User: The target is a bacterial AAA family ATPase, possibly a single domain of it. What is its binding site like?

Target sequence: MKQGRMIIITGSPGTGKSTTASIVAKESTLSKSVHLHTDDFYHYICKGAIPPFLPESQEQNLIVIEAFLEAAKRFARGGFDVVIDGIVGPWFLGPWLQAVQDNYEVHYIILRATKEETMKRAINRSKFDEETNTELVEKMWEQFNNLEHYESNVIDTTDLSIEQSVARIKAEIEEKSSLLIHLM

Starting minibinder, 64 residues: MKELEKLYKELKEIKEKGENDMTLEEAKQAIVKVFDEYRHKIEREDWELFNAIGVFFYETFLKR

Backbone model:
């Protein structure tokens, strides 16, 4: 009956996105919720996948996100809170802004730790030599640095426990402090 | 052991070979093949780093 909400939890590495998203979904104030990962839909492709960083993948990537959004919208119409876990940067908000235009409630919440803390966590969990891991993690961190008018949607998790991060996210949802707004 | 480390090493080998022995299109095809080989072997927690590796090689090697 009542439409559920779409709750985007995104951000740089080392911020606890997936753990936080899982808890937020389980502790939803609605009677039903799902925890969705944006990258699952790319990884469902069995044959003909184009690496997403190649220019040739543009049509594929649009198809993938549109398919994801149809699923997310369908859950929302069913009364589920839809917790969306993944990389959702300002450079790719178009489809999400269309969902807002179509009267879906979309929260855009960005988790960010300091560059220093992000690098410490990467070194401690290294799967590469220190120099390689540092360079890659820095590039990932920079994707969410200086978000202009979306800076108000950022939660600094540097000194927050997972429980504190969840509490902050819940407050943002209830206060509607991080609603995605169609700007034009 | 670590699928990301194996991926990175294979991509480095393609880059080294491509700087001397490959056309850009041949290098791109080799990278696409390696990326496709590994994308179902990478654990979900590592998918972001997997993509960052791809962007890194695209920007430093393929985007000329």
């Amino acid at each position: 009956m009542k439409q559920g909400r779409m709750i985007i939890i995104t951000g740089s590495p080392g911020t606890g996105k997936s753990t936080t998203a899982s808890i937020v979904a389980k502790e939803s104030t609605l009677s039903k919720s799902v925890h969705l990962h944006t990258d699952d839909f790319y990884h469902y492709i069995c044959k003909g996948a184009i690496p997403p960083f190649l220019p040739e993948s543009q049509e594929q990537n649009l198809i993938v996100i549109e398919a994801f959004l149809e699923a997310a919208k369908r859950f929302a119409r069913g009364g589920f809170d839809v917790v969306i876990d993944g990389i959702v940067g300002p450079w790719f908000l178009g489809p999400w802004l269309q969902a807002v235009q179509d009267n879906y409630e979309v929260h855009y919440i960005i988790l960010r730790a300091t560059k220093e803390e992000t690098m410490k966590r990467a070194i401690n969990r290294s799967k590469f030599d220190e120099e390689t891991n540092t360079e890659l993690v820095e590039k990932m961190w920079e994707q969410f640095n200086n978000l202009e008018h979306y800076e108000s949607n950022v939660i600094d998790t540097t000194d927050l426990s997972i429980e504190q991060s969840v509490a902050r996210i819940k407050a943002e949802i209830e206060e509607k402090s991080s609603l995605l707004i169609h700007l034009m | 052991m670590k699928e990301l480390e194996k991926l990175y090493k294979e991509l480095k080998e393609i880059k080294e070979k491509g700087e001397n022995d490959m056309t850009l299109e041949e290098a791109k095809q080799a990278i696409v093949k390696v990326f496709d080989e590994y994308r179902h072997k990478i654990e979900r927690e590592d998918w972001e780093l997997f993509n960052a590796i791809g962007v890194f090689f695209y920007e430093t090697f393929l985007k000329r």

Advisor: The target offers a polar patch around His37, Asp39, Asp40 and His43, a hydrophobic stretch from Ala49 to Pro55, and a loop and helix running from Arg125 to Gln143. The binder meets them with three helices. All structures and effects here come from computational prediction of the interface, not from measurement.

User: What does the binder mutation Glu45→Gln do?

Advisor: Glu45→Gln is predicted to be neutral. Neither side chain makes a lasting target contact from this position in helix 3, which may be why removing the charge matters little. The starting design remains the template, the best design so far, on which each variant is built.

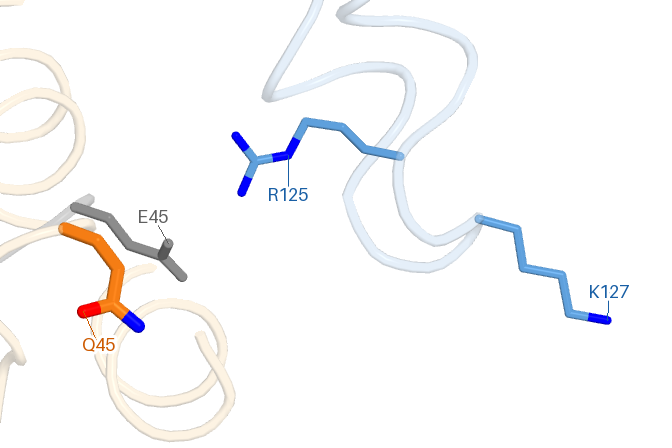
Glu45→Gln, with the old side chain gray, the new one orange, and target Arg125 and Lys127 blue. The close-ups each come from a single predicted structure, whose polar contacts are dashed; only those that persist from model to model count as bonds in the text.

User: And Glu43→Gln/Arg44→Pro/Glu45→Met?

Advisor: This variant is predicted to destabilize the complex. Binder Arg44, in helix 3, hydrogen-bonds to target His37 and forms a salt bridge with Asp40, whereas proline does neither. Binder loop position 43 stays out of contact, and Met45 only grazes target Arg125. Losing the arginine is a plausible cause, though it is not isolated.

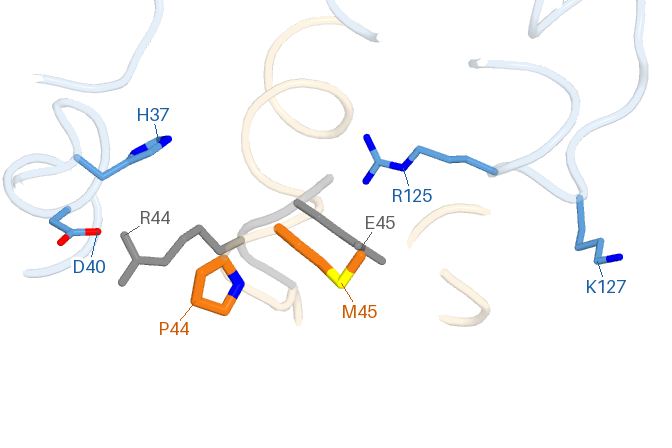
Arg44→Pro/Glu45→Met with target His37, Asp40, Arg125 and Lys127.

User: What about Glu48→Asp?

Advisor: Glu48→Asp is a predicted gain and enters the template. This helix 3 residue keeps its salt bridge to target Lys17 and its contact with Ile87, while adding a hydrogen bond to His37 and packing against Gly86. The shorter side chain seems to fit well enough to offset the nearby negative charges of target Asp39 and Asp85.

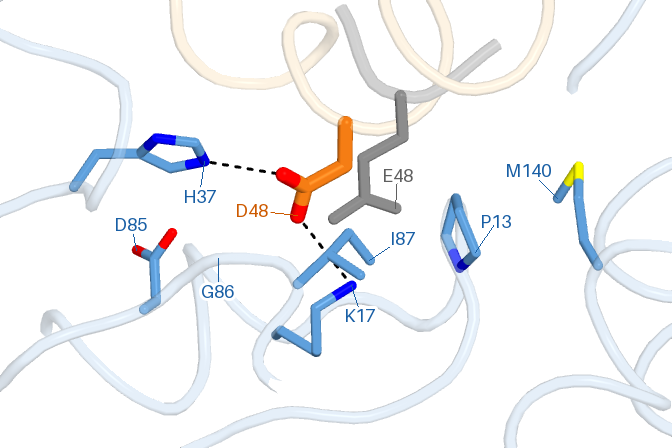
Glu48→Asp with target Lys17, His37, Asp85, Gly86 and Ile87.

User: How does Glu5→Leu/Glu45→Asp/Asp48→Glu fare?

Advisor: It is expected to be a weaker binder than the template. In binder helix 1, Leu5 still lies against target Lys127 and Phe128 but cannot hydrogen-bond to the Lys127 backbone as glutamate does. Binder Glu48 keeps the salt bridge to target Lys17 but loses His37, Gly86 and Ile87. Position 45 stays peripheral, so the other two mutations are likelier causes.

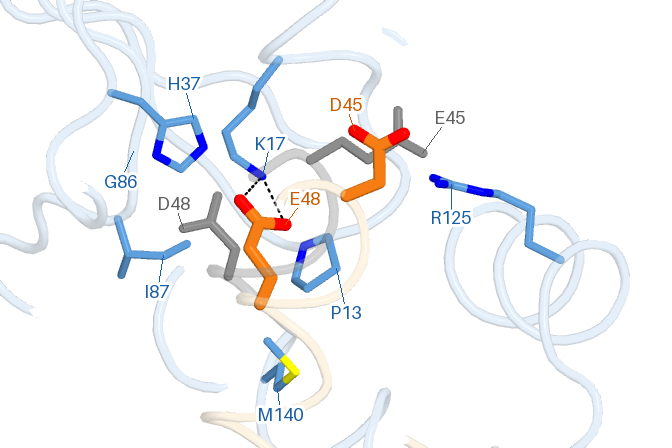
Asp48→Glu/Glu45→Asp with target Lys17, His37, Ile87 and Arg125.

User: What happens with Lys12→His/Trp47→Ser/Tyr58→Leu?

Advisor: The result is a large predicted loss. Binder Trp47, in helix 3, spreads across target His37, Asp39, Asp40 and His43. Serine hydrogen-bonds to Asp39 and His43 there but covers much less surface. Binder His12 gives up a salt bridge to target Asp129, and binder Leu58 keeps target Phe53 while losing Leu54 and Pro55. Any of these separate patches could contribute.

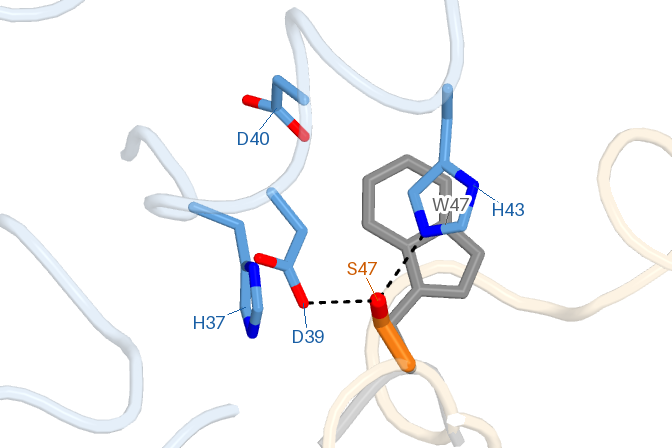
Trp47→Ser with target His37, Asp39, Asp40 and His43.

User: And Tyr8→Phe/Asp48→Glu/Phe56→Trp?

Advisor: This combination is predicted to be deleterious. Binder Phe8 preserves the packing against target Phe128 and Thr132, and binder Trp56 adds a hydrogen bond to target Glu135. Glutamate at position 48 again retains only the bridge to target Lys17, making it the leading suspect.

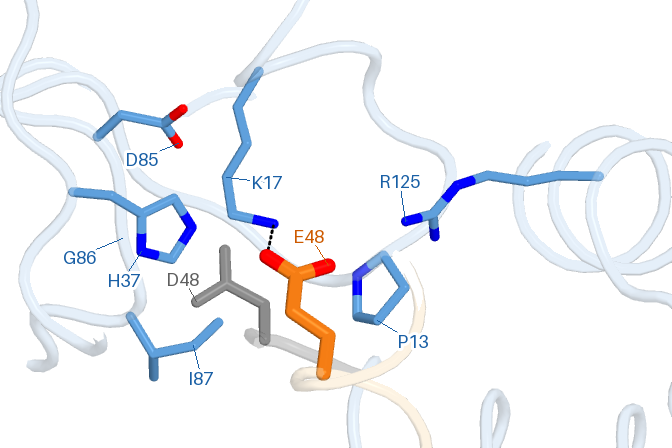
Asp48→Glu with target Lys17, His37, Gly86 and Ile87.

User: What does Glu5→Gln/Asp48→Glu/Gly54→Arg give?

Advisor: It gives a predicted loss. Binder Glu48 pairs with target Lys17 and Arg125 and touches Pro13, but leaves His37, Gly86 and Ile87. Binder Gln5 loses target Lys127, while Arg54, in binder helix 3, gains packing against target Pro52 and Phe53. The new contacts apparently do not repay the lost ones.

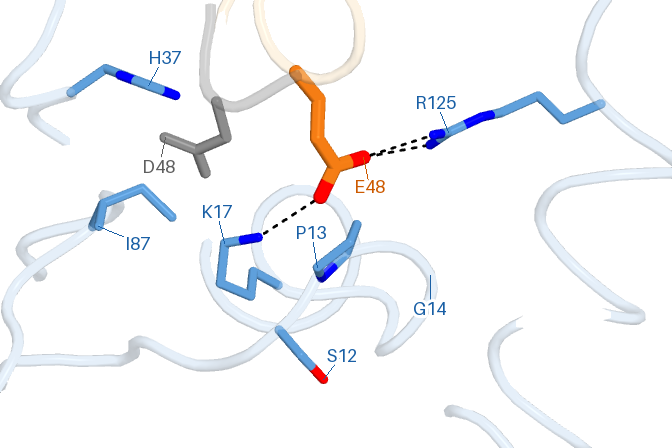
Asp48→Glu with target Pro13, Lys17, His37 and Arg125.

User: How about Val32→Leu/Trp47→Leu?

Advisor: The pair is predicted to destabilize the complex. Of the target residues beneath the tryptophan, binder Leu47 reaches only His43. In helix 2, binder position 32 trades target Pro51 for Leu54. A branched side chain probably replaces the broad indole ring poorly, although either mutation could matter.

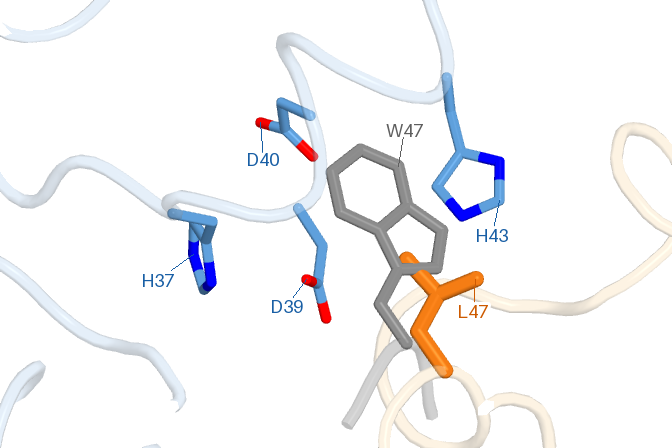
Trp47→Leu with target His37, Asp39, Asp40 and His43.

User: And Tyr8→His/Asp46→Tyr/Ala52→Phe/Phe56→Tyr?

Advisor: This variant is expected to be a weaker binder. Binder Phe52 extends beyond target Met140 to Pro13, Ile87 and Gln143, and binder His8 and Tyr56 hydrogen-bond to target Thr132 and Glu135, respectively. Binder Tyr46 forfeits a salt bridge to target Arg125, but binder Asp48 picks one up. The contacts do not readily explain the result.

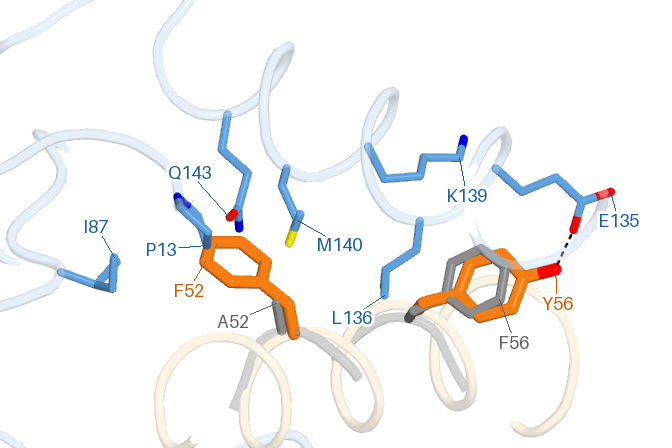
Ala52→Phe/Phe56→Tyr with target Pro13, Ile87, Glu135, Met140 and Gln143.

User: What is the effect of Arg44→Asn/Gly54→Trp?

Advisor: It is predicted to be strongly deleterious. Binder Asn44, shorter and uncharged, loses the salt bridge to target Asp40 and a hydrogen bond to the His35 backbone. Binder Trp54 settles against target Phe53, which glycine hardly reaches, while binder Phe35 loses that same partner. Both lost charge pairing and crowding may contribute.

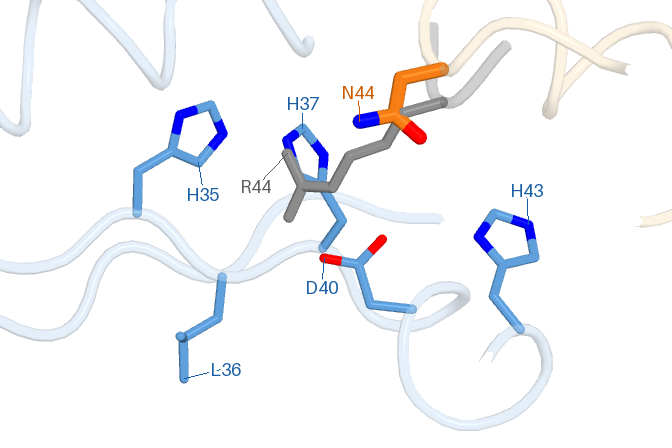
Arg44→Asn with target His35, His37, Asp40 and His43.

User: What about Trp47→Thr alone?

Advisor: Trp47→Thr is a predicted loss. Threonine rests against target Asp39 but no longer covers His37, Asp40 or His43. As a single mutation, it isolates the value of the tryptophan, probably a broad ring spanning this patch, which also fits the serine and leucine variants.

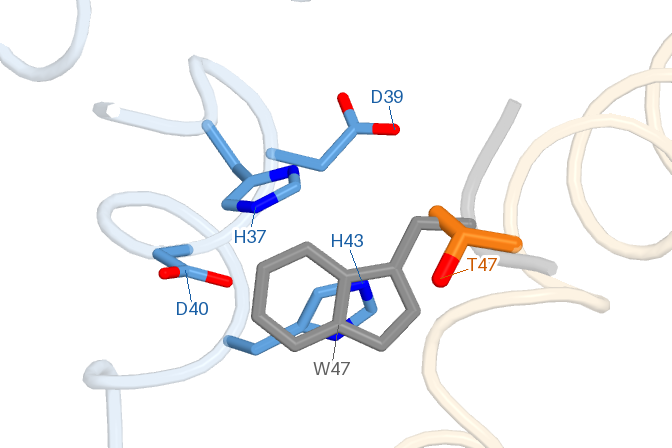
Trp47→Thr with target His37, Asp39, Asp40 and His43.

User: And Glu5→Asn/Ala30→Leu/Leu49→Asp/Val55→Leu?

Advisor: These mutations are predicted to stabilize the complex, and all four join the template. In binder helix 3, Asp49 replaces a scarcely engaged leucine and forms a salt bridge with target Lys127, while the longer Leu55 makes fuller contact with target Phe53. Binder Asn5 only brushes the target loop that glutamate holds, Leu30 has no stable target partner, and binder Asp46 loses its bridge to target Arg125. Positions 49 and 55 are plausible sources of the gain, but neither is isolated.

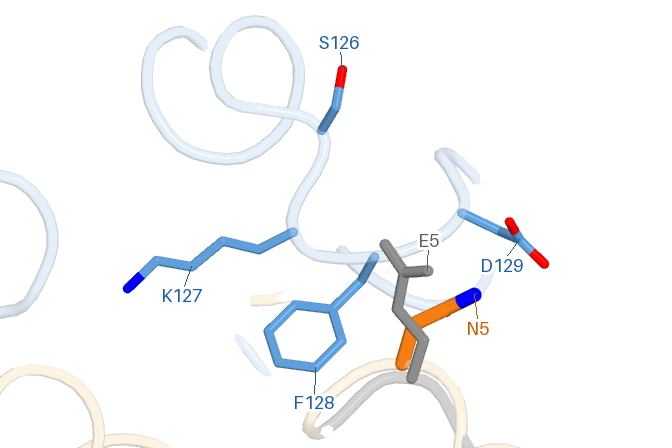
Glu5→Asn with target Ser126, Lys127, Phe128 and Asp129.

User: How does Met1→Trp/Val32→Tyr/Phe56→Arg compare?

Advisor: It is expected to be a much weaker binder. At the binder's N-terminus, Trp1 adds target Phe128 to its Lys127 contact, and binder Tyr32 reaches beyond target Pro51 to Ile50, Leu54 and Glu56. However, binder Arg56 loses target Glu135, and binder Lys28 and Phe35 lose target Leu54 and Phe53, respectively. The added bulk may disturb neighboring packing, though the size of the loss is unexplained.

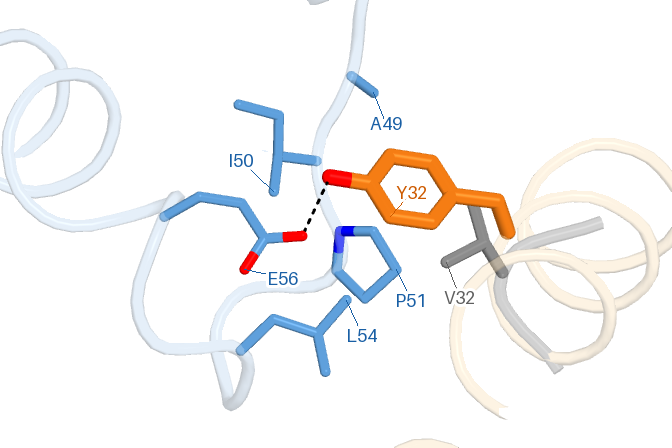
Val32→Tyr with target Ile50, Pro51, Leu54 and Glu56.

User: What does Arg39→Tyr do?

Advisor: Arg39→Tyr is predicted to destabilize the complex greatly. In helix 2, tyrosine keeps arginine's hydrogen bonds to the backbone of target Tyr42 and Ile45 and adds contact with Ala49. The cost may lie nearby, as binder Trp47 loses target His37 and Asp39, and binder Arg44 loses its bond to target His35.

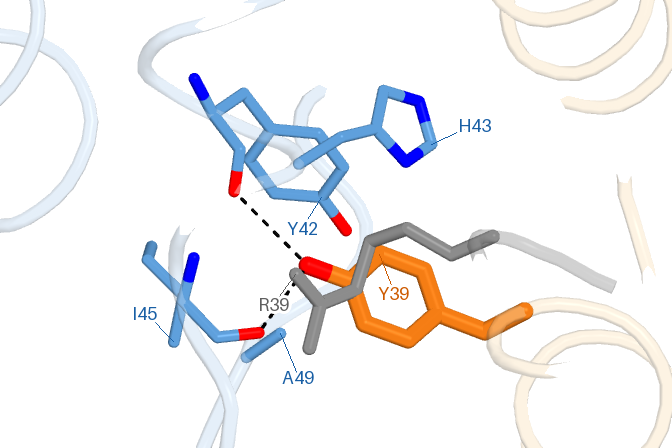
Arg39→Tyr with target Tyr42, His43, Ile45 and Ala49.

User: And Arg39→Tyr/Ile42→Phe?

Advisor: Together they are predicted to be beneficial, and both enter the template. The binder shifts on the target. Its loop residue 42, previously out of contact, now hydrogen-bonds through its backbone to target His43, while binder Tyr39 bonds to the backbone of target Ile45 and lies against Ala49. Comparison with Arg39→Tyr alone shows that Phe42 makes the difference in this background, perhaps by favoring a placement that accommodates the tyrosine.

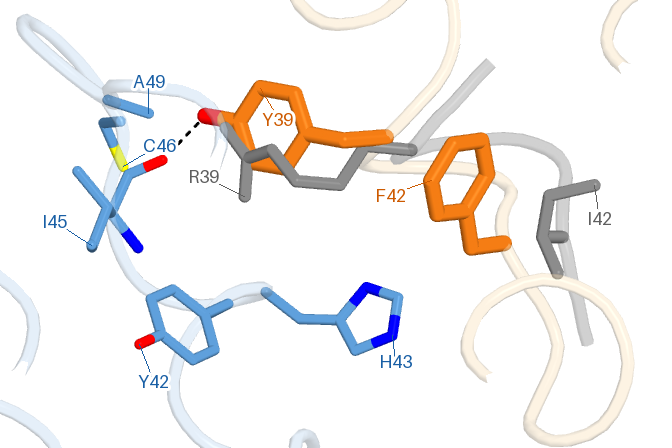
Arg39→Tyr/Ile42→Phe with target Tyr42, His43, Ile45 and Ala49.

User: What about Asn5→Glu/Tyr39→Arg/Phe42→Ile/Asp49→Leu?

Advisor: Restoring these starting residues brings a large predicted loss. In the template, binder Asn5 now hydrogen-bonds to target Asp129 and Thr132, whereas glutamate only lies against Phe128. Binder Ile42 loses the bond to target His43, and binder Leu49 loses target Phe128, although binder Arg39 regains target Tyr42. The binder shifts again, suggesting that these positions help set its placement.

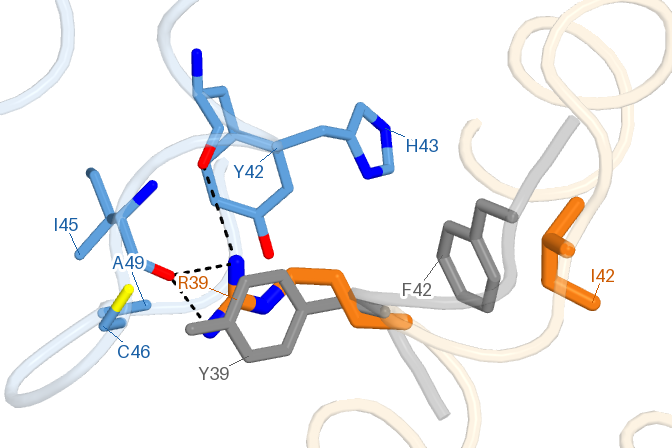
Tyr39→Arg/Phe42→Ile with target Tyr42, His43, Ile45 and Ala49.

User: And Asn5→Gln/Glu37→Lys/Asn51→Leu?

Advisor: This variant is expected to be a stronger binder and becomes the template. Binder Gln5 keeps the hydrogen bond to the backbone of target Asp129 and rests against Phe128, Asp129 and Thr132, though asparagine's other hydrogen bonds disappear. Binder position 51 remains lightly engaged, with leucine now skimming target Pro52 and Phe53 instead of Asp39, and position 37 stays out of contact. Leucine may suit those nonpolar surroundings, but the contacts single out no cause.

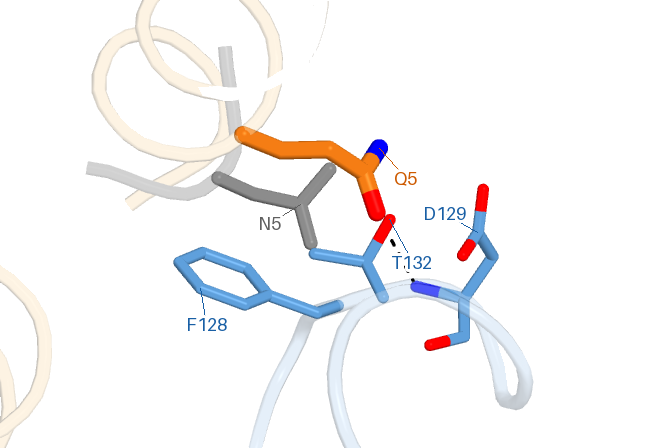
Asn5→Gln with target Phe128, Asp129 and Thr132.

User: Which design is best overall?

Advisor: That template is, with a confidently modelled interface and a large predicted gain over the start. It carries Glu5→Gln/Ala30→Leu/Glu37→Lys/Arg39→Tyr/Ile42→Phe/Glu48→Asp/Leu49→Asp/Asn51→Leu/Val55→Leu.

Final sequence: MKELQKLYKELKEIKEKGENDMTLEEAKQLIVKVFDKYYHKFEREDWDDFLAIGLFFYETFLKR

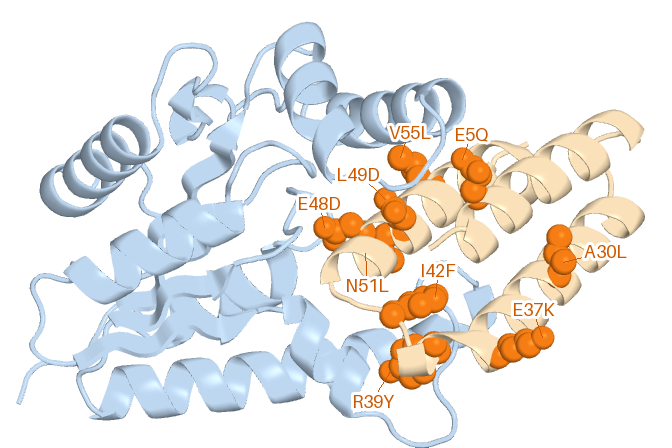
The final complex, with the target pale blue, the binder pale orange, and side chains that differ from the start as orange spheres.

User: What does this target want from a binder?

Advisor: At the target's polar patch, the predictions favor a broad aromatic ring at binder position 47 and a long, positive arginine at 44, facing target Asp39 and Asp40. They prefer the short aspartate to glutamate at 48, although that comparison precedes the binder's shift, and in the final model it contacts only target Pro13. Tyrosine at binder position 39 is favored when accompanied by phenylalanine at 42.

Elsewhere the evidence comes from combined mutations. It favors an amide at binder position 5 against the target loop around Asp129, aspartate at 49 near target Arg125 and Lys127, and leucine at 55, which ends up against target Lys139, Met140 and Gln143. In the final model, binder Ile31, Phe35, Phe50 and Phe57 cover the target's hydrophobic stretch.

The predictions argue against shrinking binder Trp47, replacing Arg44, lengthening Asp48 or introducing Tyr39 alone. Variants that include bulkier side chains at 32, 52 or 54 are also predicted losses, even where they add contacts, so extra contact is favored only when the interface as a whole benefits.